Designing a minibinder against a type VI secretion protein

The target is a type VI secretion protein from Pseudomonadota.

Target sequence: MRNGYLAGLFCCLALGLGGCSSLGFGPSVKLQAATLDVVSMANDDTPLAVDFVAVKDPELHKLLLGLPAAKWFEQREQLQRDYPEGIKVWGLELVPGQHLETEDVPIRGESAAGLLVYASYAGPGMHRLSLDTRKKVWLRFESKNMRLMEP

Starting minibinder sequence: DEEDEEERERRKRRMLYYMVRGARYLLRNPDDEDDPETKRYREAFKRLMKQFADDPDLDEQFRRALAQ

Backbone model:
Amino acid sequence: MRNGYLAGLFCCLALGLGGCSSLGFGPSVKLQAATLDVVSMANDDTPLAVDFVAVKDPELHKLLLGLPAAKWFEQREQLQRDYPEGIKVWGLELVPGQHLETEDVPIRGESAAGLLVYASYAGPGMHRLSLDTRKKVWLRFESKNMRLMEP
Amino acid sequence: DEEDEEERERRKRRMLYYMVRGARYLLRNPDDEDDPETKRYREAFKRLMKQFADDPDLDEQFRRALAQ
């Protein structure tokens, strides 16, 4: 009787059927450095909350991709309580005219199916970007939107 | 680095400006705890203070700026 075969089958079925990443070998946040430029008078001359959000669960990642920043900031405390291991947040407060270069990325290496950034612009728009595999990012926070700048 | 320190100080002065504006708004609106803008200014203040928590003069600089 091949007990190793049955044990291997259970492990494969648990991984395949449950969609579970319990083994901890999934993708991770690759971000190592960020350059953040905020234009003068951005967001009607009002500070911006900027959240980098690492999302472990692929289904939750898909959900958050449809979520505008206004809803993220409204619901983020509840979402973090509902998914304490599935959401990790690196939050910054940026002000108009600020330039910040940093290699202190607290979410580096966190288990994640995706990495998002939300900015708390008061005006309409999604104000969300996907940063999934980037090791370095340059974000420019313009008057009414945020842009991912290319090298 | 002197250039890094000068740039850090400029960023701190800019941050202090917005912190003082937020504090004055909160003083004028003390009973508006459920107001989204009041919550926003409280959150901004907390996050800015955390970003400069290792600055030994932050408290004094904030008080000085607020008094003006």
């Amino acid at each position: 009787m091949r007990n190793g075969y049955l044990a291997g089958l259970f492990c494969c079925l648990a991984l395949g059927l449950g969609g579970c990443s319990s083994l901890g070998f999934g993708p991770s946040v690759k971000l190592q450095a960020a350059t953040l430029d905020v234009v003068s008078m951005a967001n009607d001359d009002t500070p911006l909350a900027v959240d980098f959000v690492a999302v472990k669960d692929p289904e939750l990642h898909k959900l958050l991709l449809g979520l505008p920043a206004a809803k993220w900031f409204e619901q983020r405390e509840q979402l973090q309580r509902d998914y304490p291991e599935g959401i990790k947040v690196w939050g910054l407060e940026l002000v108009p005219g600020q330039h910040l270069e940093t290699e202190d990325v607290p979410i580096r290496g966190e288990s994640a199916a995706g990495l998002l950034v939300y900015a708390s612009y008061a005006g309409p728009g999604m104000h969300r970007l996907s940063l999934d595999t980037r090791k370095k990012v340059w974000l420019r926070f313009e008057s009414k939107n945020m842009r991912l700048m290319e090298p | 680095d002197e250039e890094d320190e000068e740039e850090r100080e400029r960023r701190k002065r800019r941050m202090l400006y917005y912190m003082v504006r937020g504090a004055r708004y909160l003083l004028r609106n003390p009973d508006d705890e459920d107001d989204p803008e009041t919550k926003r200014y409280r959150e901004a203040f907390k996050r800015l203070m955390k970003q400069f928590a290792d600055d030994p003069d932050l408290d004094e600089q904030f008080r000085r700026a607020l008094a003006q």

All structures and binding effects described here are computed, and none has been measured.

The first mutant changes Met15 to Phe in helix 1 of the binder, where the methionine rests against target Val95. Predicted affinity is about the same. The ring keeps Val95 and also reaches target Gln98, but the added contact brings no clear benefit, and the starting design remains the baseline.

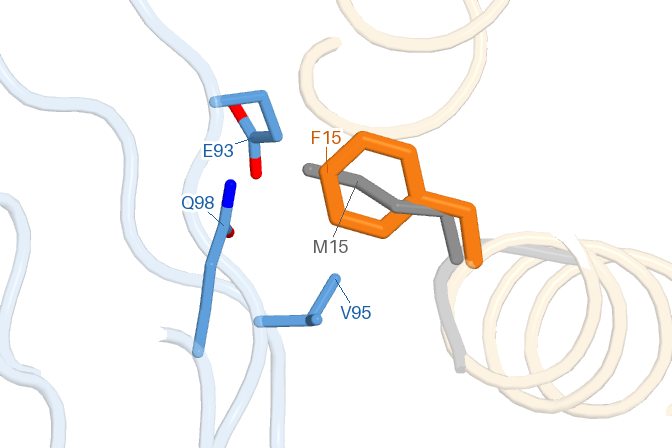
Met15 to Phe near target Glu93, Val95 and Gln98, with the old side chain in gray, the new one in orange and target residues in blue. Dashes in these pictures mark polar contacts in a single prediction; the text goes by what most predictions agree on, which may be fewer bonds.

In binder helix 2, Leu48 lies against target Glu93, and the next mutant changes Leu48 to Gln. The predicted effect is negative. The complex can no longer be modelled reliably, so the new contacts are unknown. A polar amide may be a poor substitute for leucine where the helix covers the target. The baseline keeps Leu48.

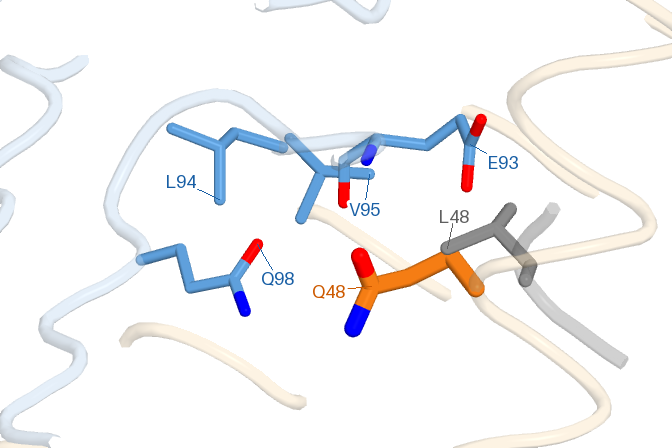
Leu48 to Gln beside target Glu93, Leu94, Val95 and Gln98.

Arg14 to Glu reverses the charge of a helix 1 residue that touches target Val95 and Gly97. Predicted binding is weaker, and the binder's placement becomes uncertain. The arginine forms no salt bridge here, so a plausible cause is that a shorter, acidic side chain covers this nonpolar patch poorly. The change is dropped.

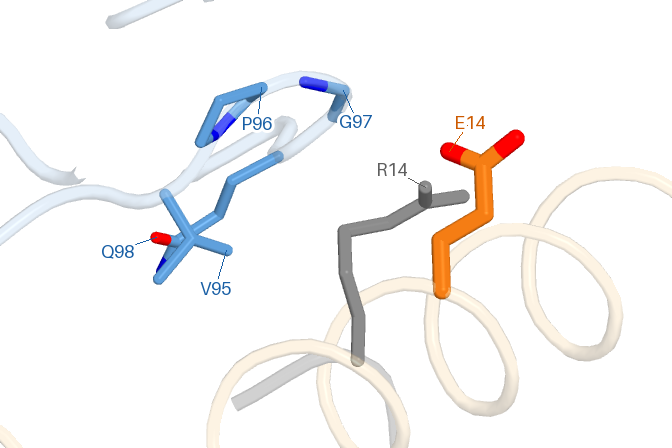
Arg14 to Glu at the target segment from Val95 to Gln98.

Ala44, in binder helix 2, sits against target Glu93. Changing Ala44 to Glu is predicted to impair binding. No dependable binding mode emerges, but a larger, negative side chain would probably crowd this spot and repel Glu93. The alanine stays.

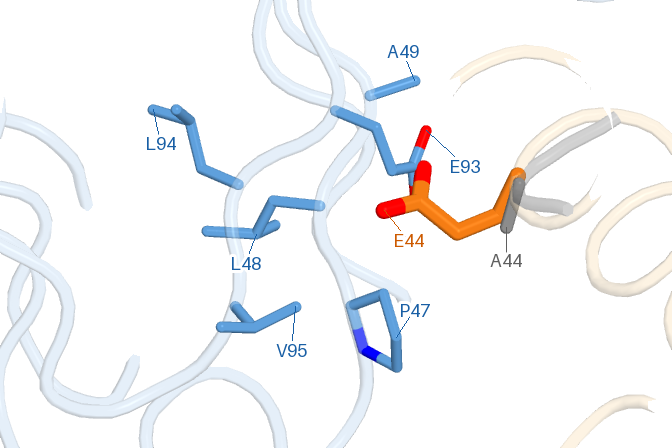
Ala44 to Glu, laid onto the baseline pose, near target Pro47, Ala49, Glu93 and Val95.

The next mutant combines Arg11 to Leu, Arg14 to Leu and Leu16 to Val, all in helix 1. Arg11 only grazes target Gln98 and His99, Arg14 touches Val95 and Gly97, and Leu16 has no lasting target contact. Predicted affinity is higher, and this becomes the baseline. Leu11 now rests on Gln98, while Leu14 covers Val95, Gly97 and Gln98. Val16 stays clear of the target, and binder Arg10 gains a hydrogen bond to the Gly97 backbone. Leucines may fit this surface more snugly than flexible, charged arginines, though the three changes cannot be credited separately.

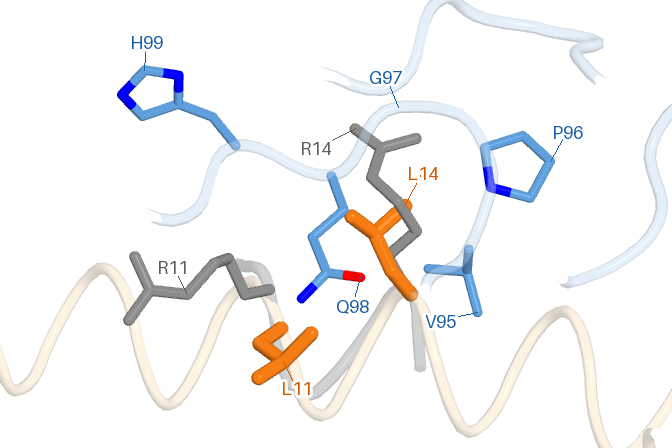
Arg14 to Leu and Arg11 to Leu along the target stretch from Val95 to His99.

Met15 to Phe is tried again on the new baseline, where the methionine still touches target Val95. This time the predicted effect is positive, and Phe15 is carried forward. The ring contacts Val95 and Gln98 as it did before, and binder Tyr41 gains a contact with target Thr46. Since the ring's partners are the same in both mutants, the difference may lie in its neighbors: Leu11 and Leu14 could now form a continuous hydrophobic patch with it.

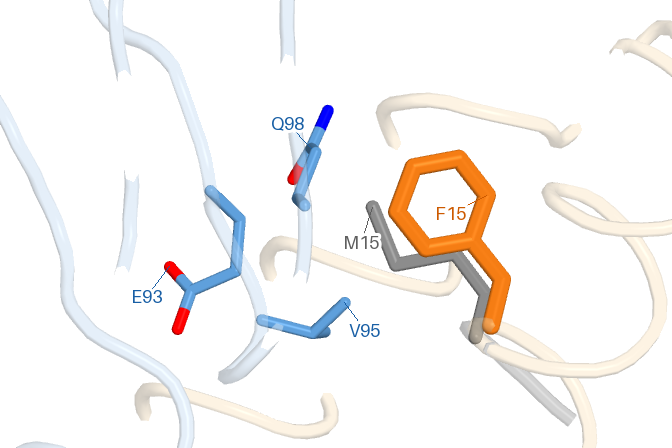
Met15 to Phe near target Glu93, Val95 and Gln98.

Further along helix 1, Arg21 forms a salt bridge with target Asp45 and a hydrogen bond to its backbone. With Arg21 to Lys, predicted binding is essentially unchanged. Lysine makes both interactions too, which suggests that either positive side chain serves in this design. The baseline keeps the arginine.

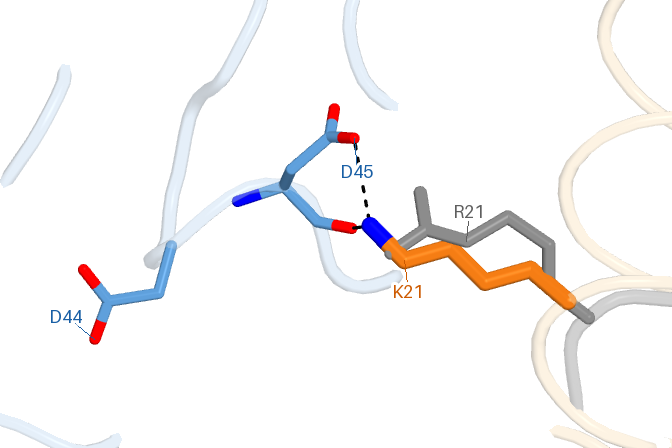
Arg21 to Lys opposite target Asp44 and Asp45.

Arg47 in binder helix 2 forms salt bridges with target Asp51 and Glu93, lies against Glu93 and hydrogen bonds to the Leu92 backbone, despite the like charge of target Arg76 nearby. Arg47 to His has a strongly negative predicted effect and is not kept. The model finds no convincing placement for the binder. Histidine is shorter and mostly neutral, so it probably cannot replace the salt bridges.

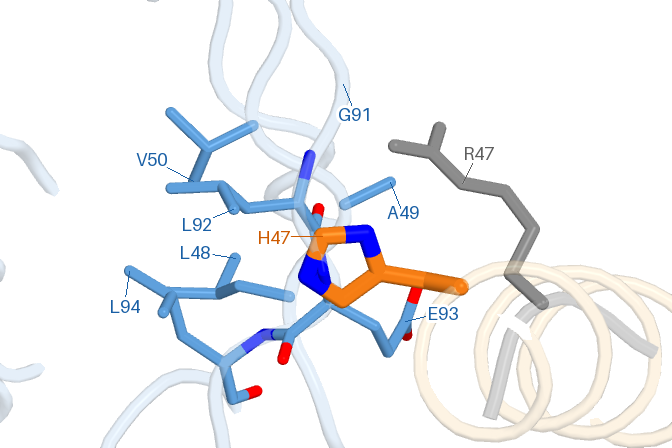
Arg47 to His, laid onto the baseline pose, near target Ala49, Leu92 and Glu93.

Arg47 to Val puts a small, branched side chain in place of the same link to target Asp51 and Glu93. Predicted affinity is much lower, again without a reliable structure. Valine offers neither charge nor a side-chain hydrogen bond, and it is also less comfortable in a helix. The baseline is unchanged.

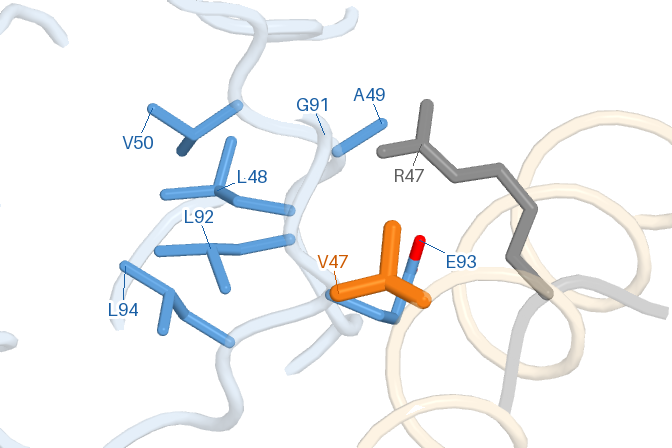
Arg47 to Val, laid onto the baseline pose, near target Ala49, Gly91, Leu92 and Glu93.

Arg47 to Leu replaces that arginine and its salt bridges with a larger hydrophobic residue that suits helices. This is predicted to impair binding severely, and the arginine stays. The binding mode is once more unresolved. Taken together, the three replacements suggest that the site needs a long, positive side chain, and that nonpolar bulk or helix stability cannot compensate.

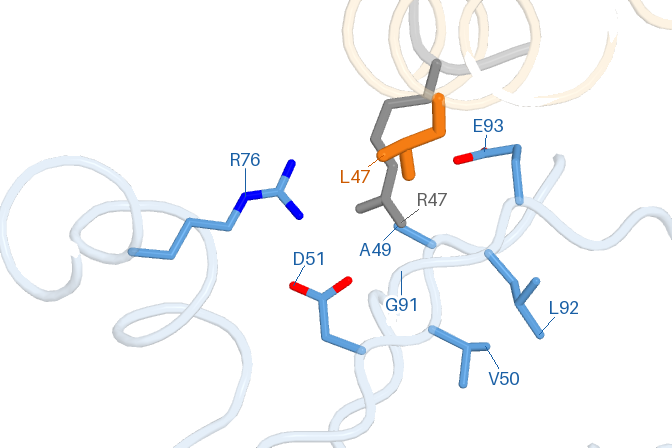
Arg47 to Leu, laid onto the baseline pose, near target Asp51, Arg76 and Glu93.

Three helix 2 changes come together next: Glu43 to Arg, Ala44 to Glu and Leu48 to Ala. In the baseline, Glu43 brushes target Arg76, Ala44 touches target Pro47, and Leu48 contacts Pro47, Glu93 and Val95. Predicted binding is far weaker, and the mutant is set aside. Its interface cannot be modelled with confidence. Arg43 could repel Arg76, Glu44 already lowered predicted affinity in the starting design, and Ala48 removes hydrophobic bulk, so any of them may contribute.

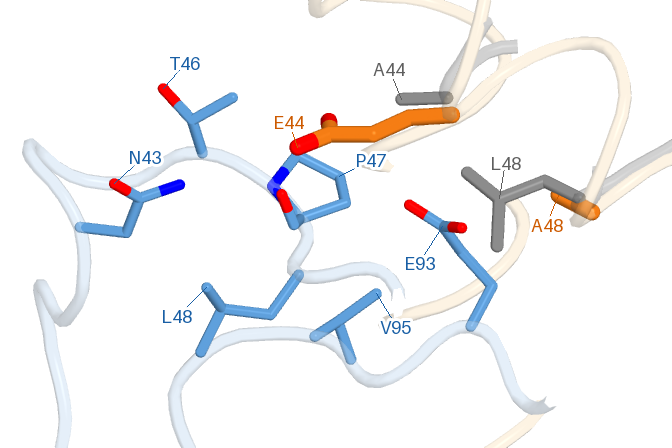
Leu48 to Ala and Ala44 to Glu, laid onto the baseline pose, near target Thr46, Pro47, Glu93 and Val95.

Glu60 to Arg reverses a charge in binder helix 3, at a position with no regular target contact. Predicted affinity is much higher, and the mutant becomes the baseline. Arg60 does not engage the target either, but contacts shift elsewhere. Binder Arg21 settles against Asp45, binder Glu37 touches Ala122, and binder Arg40 hydrogen bonds to the Ala122 backbone. Meanwhile, Arg47 gives up target Asp51 and Leu92, and binder Leu48 leaves Glu93. The effect is presumably indirect, perhaps through the binder's fold or its overall charge beside an acidic surface.

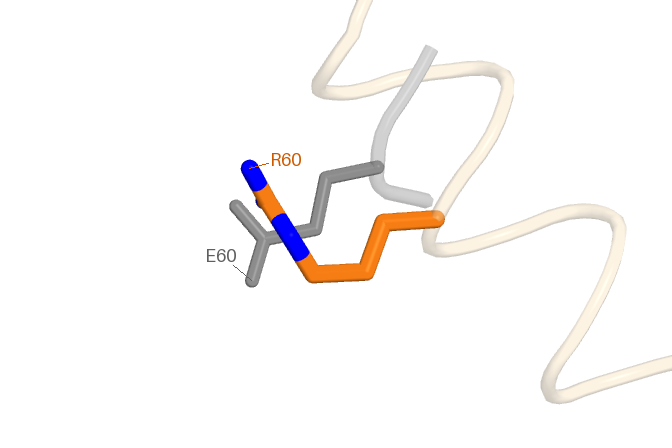
Glu60 to Arg, with no target residue close enough to be drawn.

Arg21 to Lys is repeated now that the arginine lies against target Asp45 as well as making its salt bridge and backbone hydrogen bond. The predicted effect is negative. Lysine preserves both polar interactions but loses the close packing. That may be why a swap that was neutral earlier has a cost here, and Arg21 is retained.

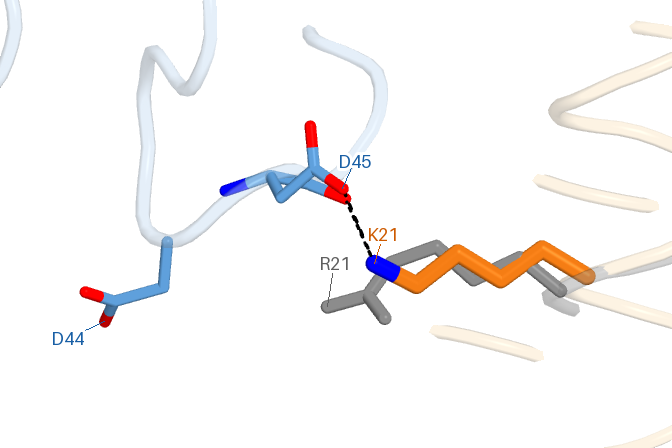
Arg21 to Lys beside target Asp44 and Asp45.

Another mutant carries Tyr17 to Lys and Tyr18 to Phe in helix 1, with Gln51 to Tyr in helix 2. Tyr17 makes only slight contact with target Asp45. Tyr18 hydrogen bonds to Asp45 and nestles among target Asp45, Pro47, Val95 and Pro96, while Gln51 touches Glu93. The combination is predicted to impair binding greatly and is discarded. There is no trustworthy structure to inspect. Removing the Tyr18 hydroxyl is a possible cause, but this mutant does not isolate it.

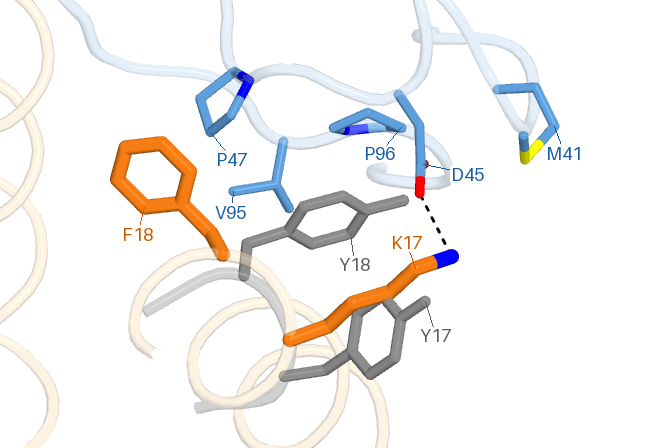
Tyr18 to Phe and Tyr17 to Lys near target Asp45, Pro47, Val95 and Pro96.

Asp1 to Ser at the binder's N-terminus, Lys12 to Arg in helix 1 and Thr38 to Val in helix 2 alter residues with no consistent target contact. Predicted affinity is far lower, so the baseline stands. The new residues also stay off the target, but the binder shifts. Its Ala44 and Leu48 return to Glu93 and its Arg47 to Asp51, while Glu37 and Arg40 lose their links to Ala122 and Arg21 loosens against Asp45. This largely undoes the rearrangement seen with Arg60, though why is unclear.

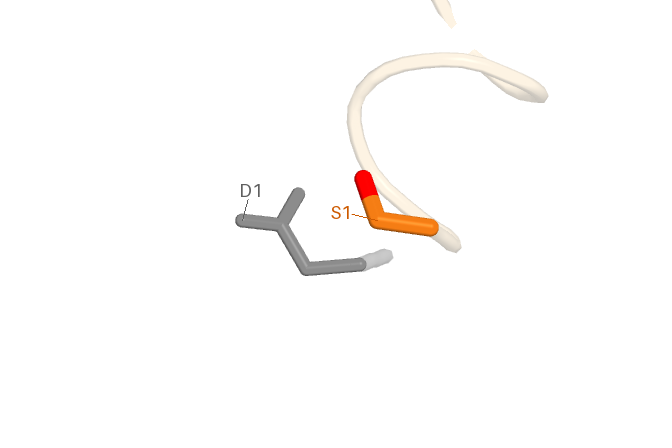
Asp1 to Ser, with the old binder laid onto the new pose and no target residue close enough to be drawn.

Lys12 to Arg is then made alone, at a position that has no steady partner on the target. The predicted effect is strongly negative, and Lys12 stays. Arg12 makes no lasting contact, and binder Gln51 gains a hydrogen bond to the Glu93 backbone. However, Glu37 and Arg40 again lose their links to target Ala122, and binder Tyr41 leaves target Asn43. This change could account for the preceding result by itself, but the contacts do not show how so mild a swap acts.

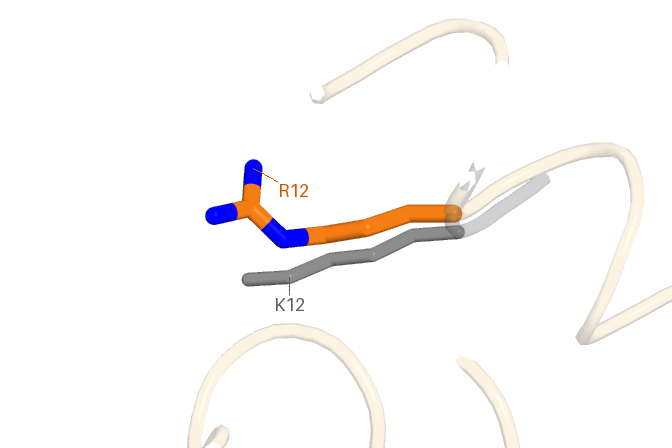
Lys12 to Arg, with no target residue near enough to be shown.

Tyr18 to Phe, also on its own, removes the hydroxyl that bonds to target Asp45 from a ring set among Asp45, Pro47, Val95 and Pro96. Predicted binding is much weaker. Phenylalanine keeps all of those ring contacts but lacks the hydrogen bond, and binder Leu14 loses touch with Gln98. The hydroxyl therefore appears to be an important anchor, and the baseline keeps Tyr18.

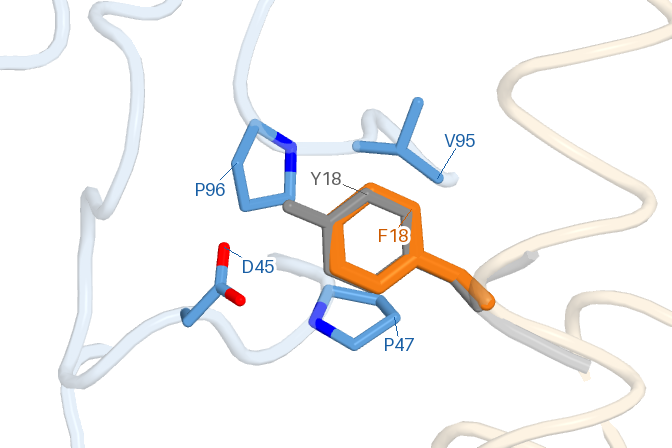
Tyr18 to Phe among target Asp45, Pro47, Val95 and Pro96.

The next mutant combines Phe15 to Met, Tyr18 to His and Glu37 to Lys. Phe15 covers target Val95 and Gln98, Tyr18 bonds to Asp45, and Glu37 in helix 2 touches Ala122 close to the like charge of target Asp44. Predicted affinity is sharply lower, and none of the changes is kept. Met15 reaches only Val95, His18 retains the ring contacts without the hydrogen bond, and Lys37 leaves the target. The binder shifts, with Arg40 trading Ala122 for Glu93 and Ser120, Glu43 pairing with Arg76, and Tyr41 losing Asn43. The missing bond to Asp45 echoes the Phe18 result, although all three changes may matter.

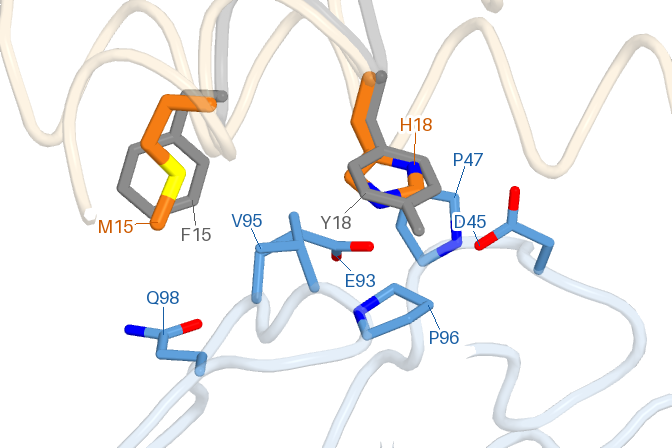
Tyr18 to His and Phe15 to Met near target Asp45, Pro47, Val95, Pro96 and Gln98.

Glu2 to Asn removes a negative charge at the start of helix 1, where the glutamate has no stable target contact. It is predicted to impair binding substantially and is not adopted. Asn2 has no such contact either, and the interface offers no explanation.

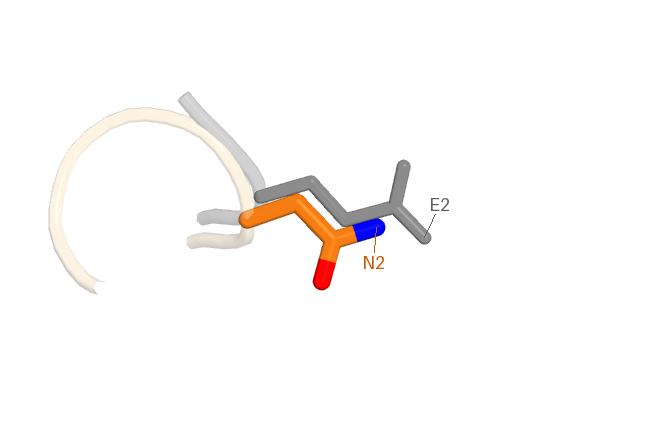
Glu2 to Asn, with no target residue within drawing range.

The best design overall is the baseline established by Glu60 to Arg, which also carries Arg11 to Leu, Arg14 to Leu, Met15 to Phe and Leu16 to Val. Its predicted binding is much stronger than that of the starting design, and its interface is modelled with confidence.

Final minibinder sequence: DEEDEEERERLKRLFVYYMVRGARYLLRNPDDEDDPETKRYREAFKRLMKQFADDPDLDRQFRRALAQ

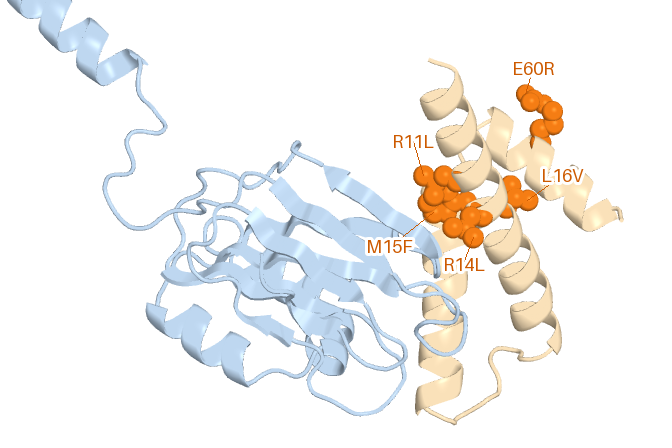
The final complex, with the target in pale blue, the binder in pale orange and side chains that differ from the start as orange spheres.

Against this target, the predictions favor a helix 1 with both a hydrophobic patch and a polar anchor. Binder Leu11, Leu14 and Phe15 together cover target Val95, Gly97 and Gln98, with the phenylalanine helping only in the design that carries the leucines. Position 18 calls for tyrosine, whose ring fits among target Pro47, Val95 and Pro96 while its hydroxyl bonds to Asp45. A positive residue at position 21 pairs with that same aspartate, and arginine is preferred in the final design.

On helix 2, the predictions favor arginine at binder position 47, which ends up bridging to target Glu93 and hydrogen bonding to Ser120. They also favor alanine over glutamate at 44 and a sizeable hydrophobic residue at 48, against target Pro47 and Val95. Binder Glu37, Arg40 and Tyr41 meet target Ala122, Tyr41 and Phe45 cover the target loop from Asn43 to Pro47, and Gln51 rests on Glu93, though none of these is tested alone.

The changes to avoid are glutamate at binder position 14 or 44, glutamine at 48, an uncharged residue at 47 and loss of the Tyr18 hydroxyl. Away from the interface, the predictions favor Arg60, Lys12 and Glu2. No direct contact explains these large computed effects, so they are less safe to transfer to another binder.